Our target is a transcriptional regulator from Azospirillum sp., or possibly one domain of it.

Its sequence is MKDEALSMAISKAGGVTRLAEALGITTEAVYQWERCPQRRVLAVVAATGGKVKAYQLRPDLYPAPAPRKRRAPLDTPKQQSAQP

The binder is a nanobody, which starts as QVQLQESGGGLVQAGGSLRLSCAASGGTESVPIYGWFRQAPGKEREFVAASFWGGMITYYADSVRGRFTISRDNAKNTVYLEMNSLKPEDTAVYYCAAFQTKYFLKPEGEDEDFWGQGTQVTVSS

Structure prediction before any mutation:
Amino acid sequence: MKDEALSMAISKAGGVTRLAEALGITTEAVYQWERCPQRRVLAVVAATGGKVKAYQLRPDLYPAPAPRKRRAPLDTPKQQSAQP
Amino acid sequence: QVQLQESGGGLVQAGGSLRLSCAASGGTESVPIYGWFRQAPGKEREFVAASFWGGMITYYADSVRGRFTISRDNAKNTVYLEMNSLKPEDTAVYYCAAFQTKYFLKPEGEDEDFWGQGTQVTVSS
């Protein structure tokens, strides 16, 4: 079962085929995703023209925006724990 | 190993233009995906524009479509963001990003993201 945010991102990117072409992967790879892979999040965001956000695709890696007024950007993964 | 260095930010009046540059060095011979993101005070970092496969496919945020143009100079390994008709809402730190992928080997776990240090763009009214 495909994650709702991923389904939205595929739609906003113009479909599975177009997203796969943009990322340089097979349509089969995209079809098998249940949720956006960790290392594809920002490229997928870019492929949607920013209409789907990183925290929507992977809230476990990208926290939703907090009430602002104090801190550095939250759109950077909190655990920059060396994973490319 | 990819290193990104932005330049070209500054102060400009509304309606004006700037061109940002992002010089890429190090890493493998090519990075297929470059993008620009920006972050305004008190806001989350947001997507601006991206160039896939040397510009064969480009994407823009709705807020900048028609005003900004992303391009690449392959000889200089440099990505540009040409910003026209600037608005105060465009004020932000602009970051260049590179998304390296080894798609020929299809090793999903070996993709890397690289970021520049950011360059400030301030648009006064």

The site on the target includes a helical stretch bearing Arg18, Glu21, Ala22 and Leu23, the loop at Gly24 and Ile25, and a helix running from Arg39 and Arg40 through Leu42, Ala43, Ala46 and Ala47. Both chains are numbered sequentially, without an antibody numbering scheme.

No measured affinities support what follows: structures and outcomes alike are predictions. Every change is made in the binder, and each design is compared with the best so far, the incumbent. The starting nanobody has no reliable pose on the target.

We begin in CDR2 with W53M, which underperforms the start in silico. A flexible methionine replaces a broad aromatic ring, but neither version docks convincingly, so contacts cannot tell us why.

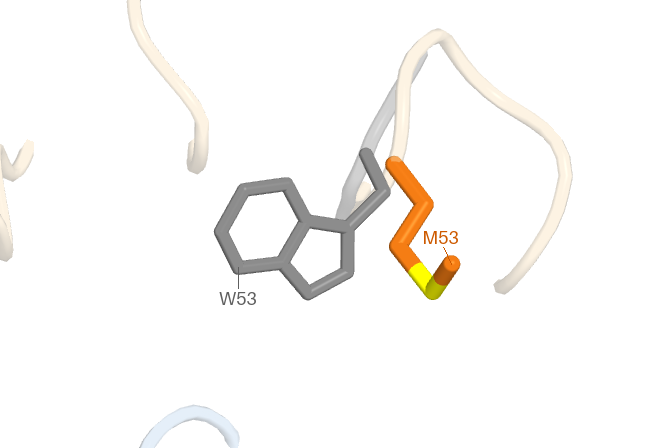
W53M, with the old binder overlaid on the new pose and no target residue near enough to draw; close-ups show old side chains in gray, new ones in orange and target residues in blue. Dashes in these pictures mark polar contacts in a single prediction; only those that persist from model to model count as bonds in the text.

D111V, in CDR3, scores below the incumbent. It trades a negative charge for a small hydrophobic branch, and the binder's placement remains uncertain.

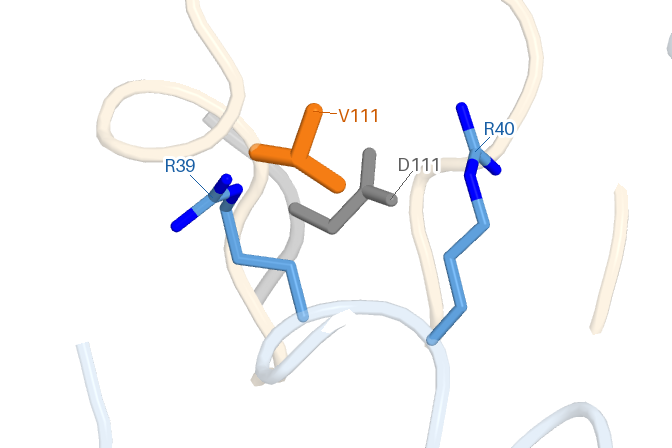
D111V with target Arg39 and Arg40.

Back in CDR2, F52I is predicted to diminish binding. The side chain stays hydrophobic but loses its ring, again with no trustworthy interface to inspect.

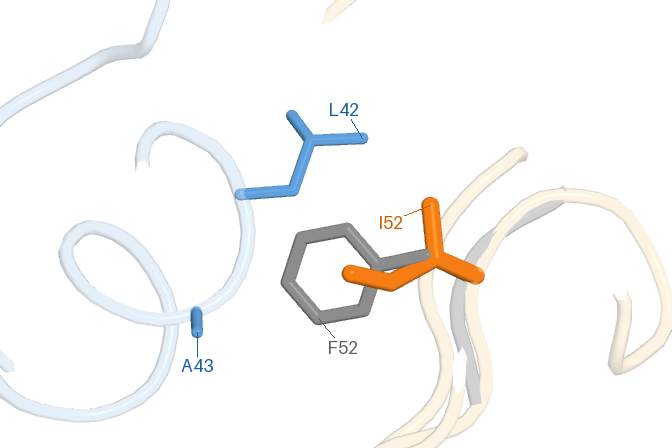
F52I with target Leu42 and Ala43, the old binder overlaid on the new pose.

With F52Y, the modelled interaction gets weaker. Keeping the ring and adding a hydroxyl does not settle the pose, and the start remains the incumbent.

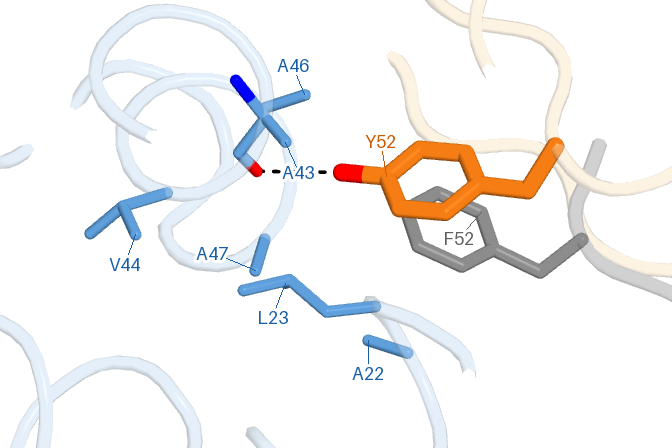
F52Y with target Ala22, Leu23, Ala43, Val44, Ala46 and Ala47.

Now take I57R in CDR2 together with P107D in CDR3. This design outperforms the start in silico by a wide margin, and a defined pose appears. The binder's Arg57 forms a salt bridge with target Glu21 and rests against Ala22, while its Asp107 lies against target Arg39 and pairs with that charge. Two nonpolar residues have become charges with opposite partners, which plausibly fixes the orientation, though we cannot divide the credit. Both changes carry forward.

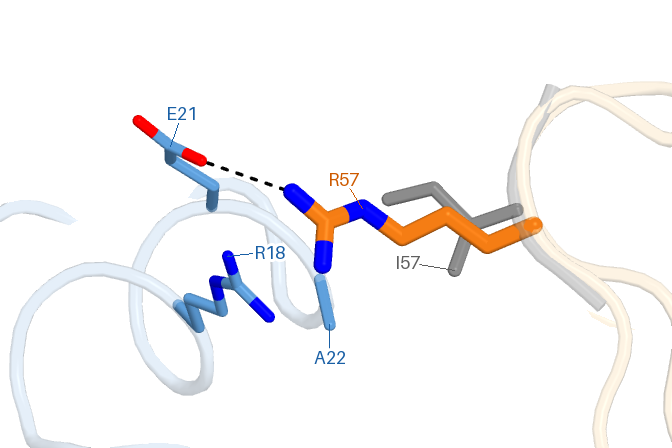
I57R with target Arg18, Glu21 and Ala22.

R57Y with Y59L, both in CDR2, scores far below the new incumbent. Tyrosine cannot reproduce the salt bridge to target Glu21, and leucine replaces a ring that lay on target Ala46 and Ala47. The pose becomes unreliable, and either change could be responsible.

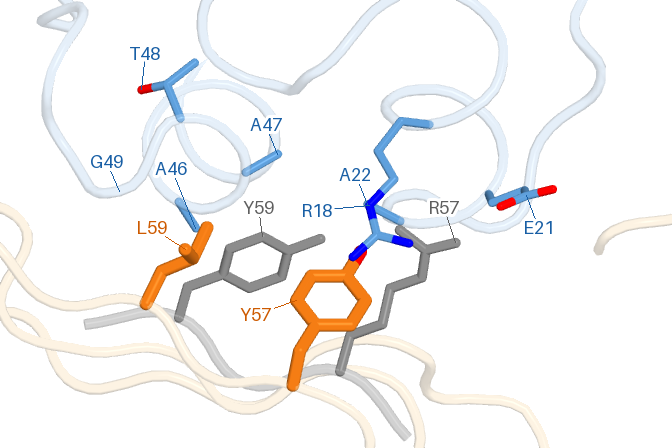
R57Y and Y59L with target Arg18, Glu21, Ala22, Ala46, Ala47, Thr48 and Gly49.

L105G, in CDR3, is predicted to boost binding. Neither leucine nor glycine holds a steady contact with the target here, so direct contacts do not explain the gain. The pose shifts, and perhaps glycine lets the loop adopt a more suitable shape. Gly105 joins the incumbent.

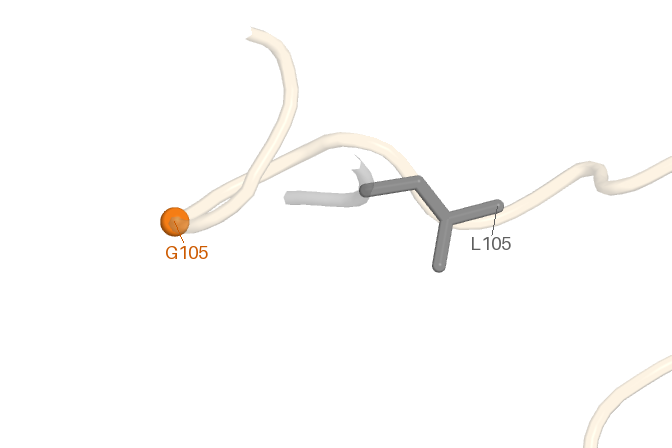
L105G, with the old binder overlaid on the new pose and no target residue near enough to draw.

Combine F52Y with F99K in CDR3, and the modelled interaction gets much weaker. The binder's Phe52 had covered target Ala22, Ala46 and Ala47, and its Phe99 had covered Leu42 and Ala43. Now no dependable pose remains. Burying a hydroxyl or a charge against such nonpolar residues is probably costly, though this pair does not separate the effects.

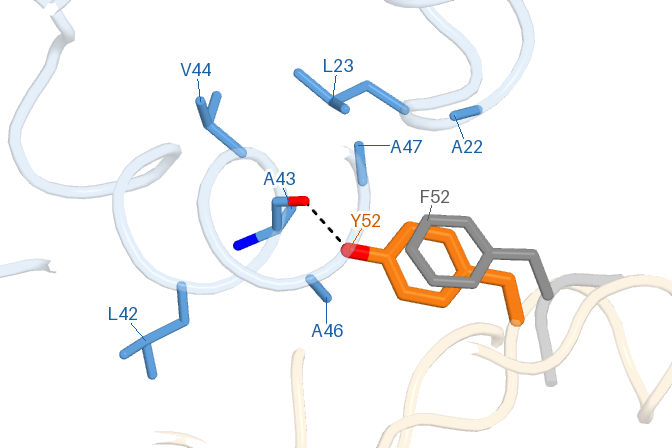
F52Y with target Ala22, Leu23, Leu42, Ala43, Val44, Ala46 and Ala47.

A50L in CDR2 with E108Y in CDR3 underperforms heavily in silico. The binder's Ala50 only grazed target Ala46, and its Glu108 only brushed target Arg39, yet the pose is lost. Leucine may crowd the interface, or removing an acid near arginine may hurt. A light contact need not mean spare room.

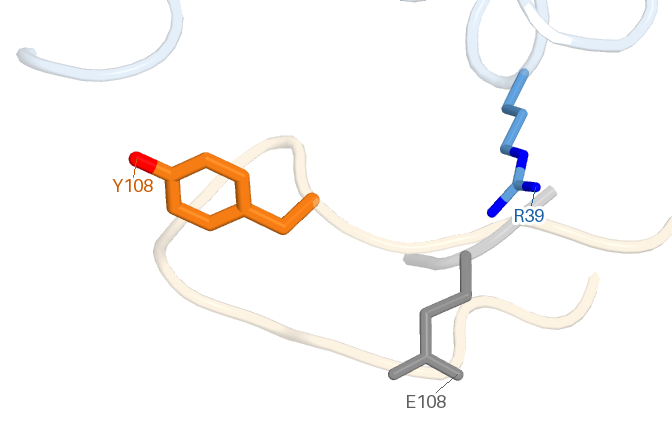
E108Y with target Arg39, the variant overlaid on the earlier pose.

G55T, in CDR2, scores well below the incumbent and leaves the docking uncertain. The binder's Gly55 had no lasting target contact, so there is no lost interaction to blame. The loop may need a backbone shape that branched threonine adopts poorly.

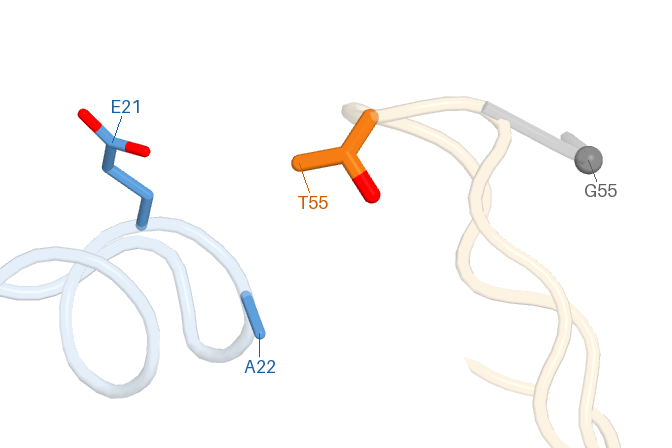
G55T with target Glu21 and Ala22, the variant overlaid on the earlier pose.

For Y103G, in CDR3, the prediction is diminished binding. The tyrosine lay against target Arg39 and Arg40, whereas glycine only skims Gly24, Ile25 and Arg40. The pose moves, and the binder's Asp107 loses its salt bridge to target Arg39. The ring may have helped hold the loop in register with the arginines.

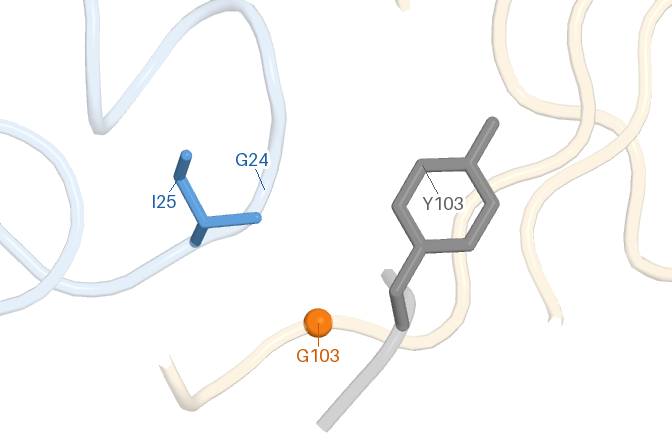
Y103G with target Gly24 and Ile25, the old binder overlaid on the new pose.

G109V, also in CDR3, makes the modelled interaction far weaker. The glycine's backbone formed a hydrogen bond to target Arg39, and with valine there is no credible pose. Valine has the same backbone atoms, so the likely trouble is its bulk or its narrower range of conformations.

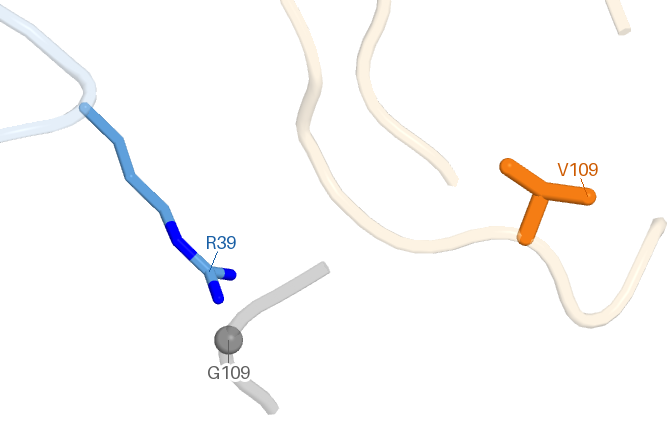
G109V with target Arg39, the variant overlaid on the earlier pose.

Y59S with G109Y is predicted to diminish binding sharply. Serine removes the ring from target Ala46 and Ala47, tyrosine replaces the glycine bonded to target Arg39, and the pose again dissolves. This fits a need for glycine at binder position 109, but leaves serine's own effect unknown.

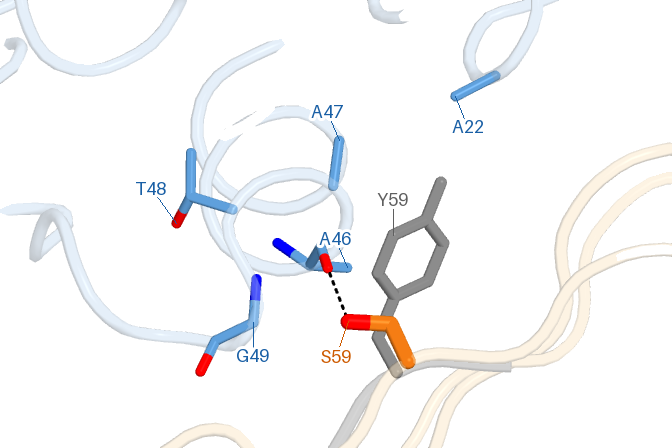
Y59S with target Ala22, Ala46, Ala47, Thr48 and Gly49.

Y59R on its own outperforms the incumbent in silico. The tyrosine's contact with target Ala46 and Ala47 gives way to arginine resting on Gly49, close to the like charge of target Arg18. That hardly sounds favorable, but the whole pose shifts. The binder's Ile33 in CDR1 now meets target Ala22 and Leu23, and its Trp53 forms a hydrogen bond to the backbone of target Glu21. These gains seem to outweigh the loss of the salt bridge between binder Arg57 and target Glu21. We keep Arg59.

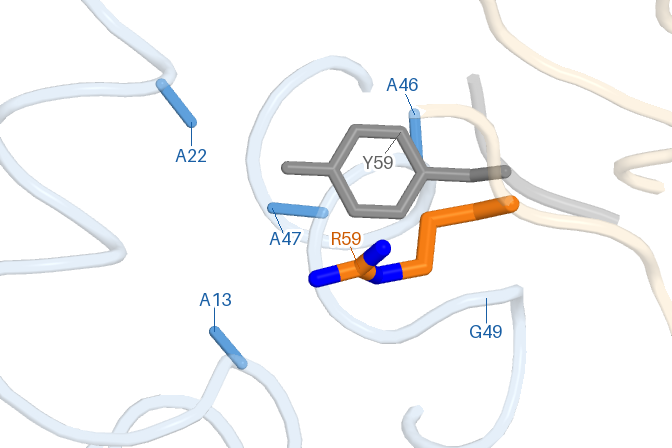
Y59R with target Ala13, Ala22, Ala46, Ala47 and Gly49.

D111L scores far below this incumbent. The aspartate lay against target Arg40 in a salt bridge, while leucine touches Arg39 and Arg40 without answering their charge. Hydrogen bonds also vanish elsewhere: from binder Trp53 to the backbone of target Ala22, from the backbone of binder Gln100 to target Arg40, and between the backbones of binder Gly105 and target Gly24. The salt bridge appears to steady a wider network.

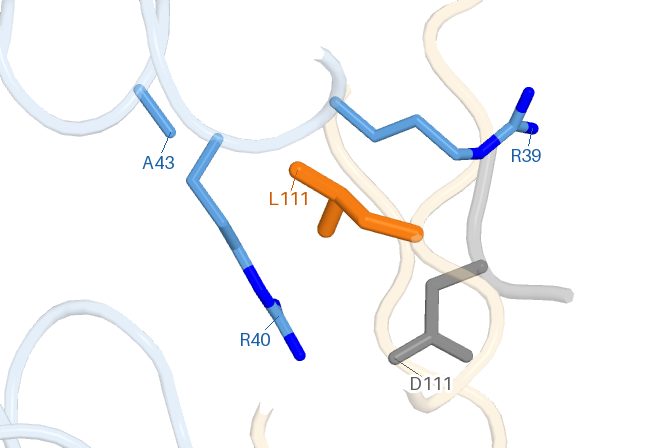
D111L with target Arg39, Arg40 and Ala43.

D111Q underperforms in silico. Glutamine still lies against target Arg40 and makes hydrogen bonds to it and to the backbone of Arg39, and binder Arg57 regains its salt bridge with target Glu21. However, the binder's Gln100 loses its bond to target Arg40, and its Thr101 and Phe104 leave target Gly24. Neutral hydrogen bonding apparently cannot replace the charge.

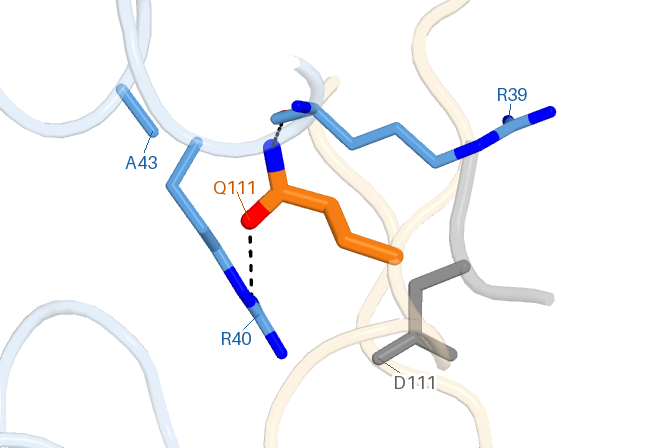
D111Q with target Arg39, Arg40 and Ala43.

D111V, now tried on a binder with a defined pose, weakens the modelled interaction. Valine touches target Arg39 and bonds to it through the backbone, but cannot pair with Arg40. The binder's Glu108 picks up a salt bridge to that arginine, while its Asp107 comes away from target Ile25. An acid borrowed from elsewhere in the loop seems an incomplete substitute.

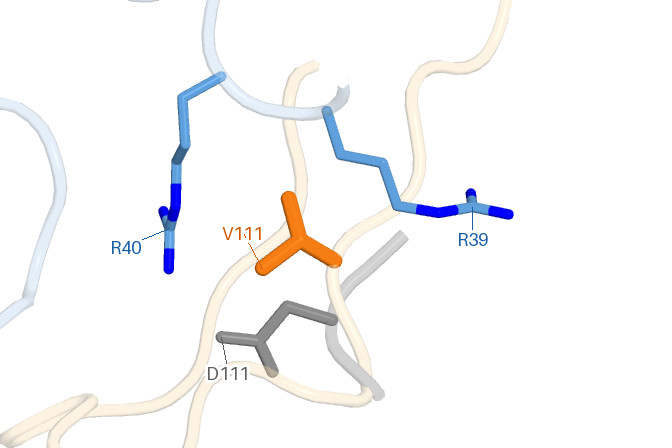
D111V with target Arg39 and Arg40.

T101W, in CDR3, is predicted to diminish binding greatly. The threonine sat against target Gly24 and made hydrogen bonds to Arg40 and the backbone of Leu23. With tryptophan, no reliable pose survives, probably because a large ring cannot fit this snug polar spot.

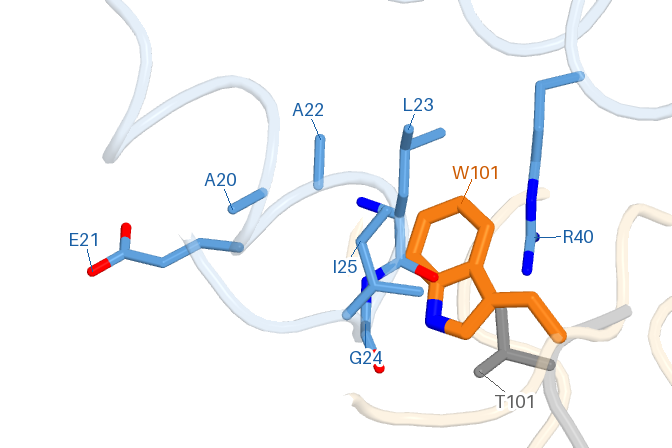
T101W with target Ala20, Glu21, Ala22, Leu23, Gly24, Ile25 and Arg40, the variant overlaid on the earlier pose.

The best design therefore carries I57R, Y59R, L105G and P107D. It scores far above the start, with a confidently predicted interface.

Its sequence is QVQLQESGGGLVQAGGSLRLSCAASGGTESVPIYGWFRQAPGKEREFVAASFWGGMRTRYADSVRGRFTISRDNAKNTVYLEMNSLKPEDTAVYYCAAFQTKYFGKDEGEDEDFWGQGTQVTVSS

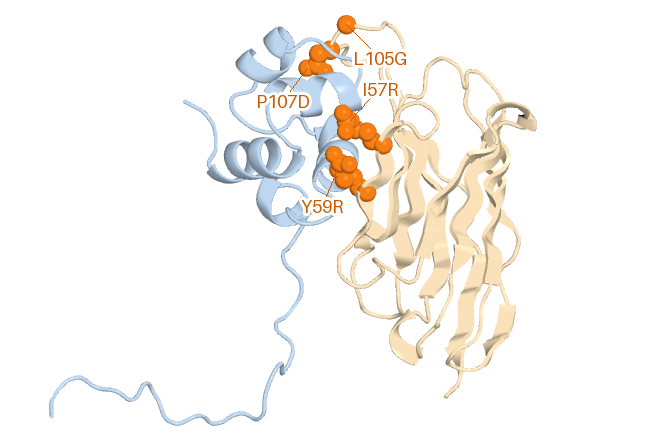
The final complex, with the target in pale blue, the binder in pale orange and side chains that differ from the start as orange spheres.

So what does this target want? The predictions favor acids in CDR3 facing its arginines. The binder's Asp111 pairs with target Arg40, and its Asp107 pairs with both Arg39 and Arg40 while forming a hydrogen bond to Trp33. Nearby, they favor small, polar Thr101, and glycine at binder position 105, whose backbone ends up bonded to target Gly24.

The target's nonpolar patch is best matched by hydrophobic side chains. The binder's Phe52 covers Ala22, Ala46 and Ala47, its Phe99 covers Leu42 and Ala43, and its Ile33 meets Ala22 and Leu23. Framework Phe37, Phe47 and Trp115 extend that cover, although they were never varied. Binder Trp53 adds hydrogen bonds to the backbone of target Glu21 and Ala22. Arginine at binder position 59 is favored over tyrosine, apparently through the pose it allows, while the separate value of Arg57 remains uncertain, and both sit near the like charge of target Arg18.

The models argue against removing the charge at binder position 111, putting bulk at 101, stripping the ring from 103, or replacing the glycines at 55 and 109. Polar replacements facing the nonpolar patch also look unpromising, though the evidence from a docked design comes from a paired change.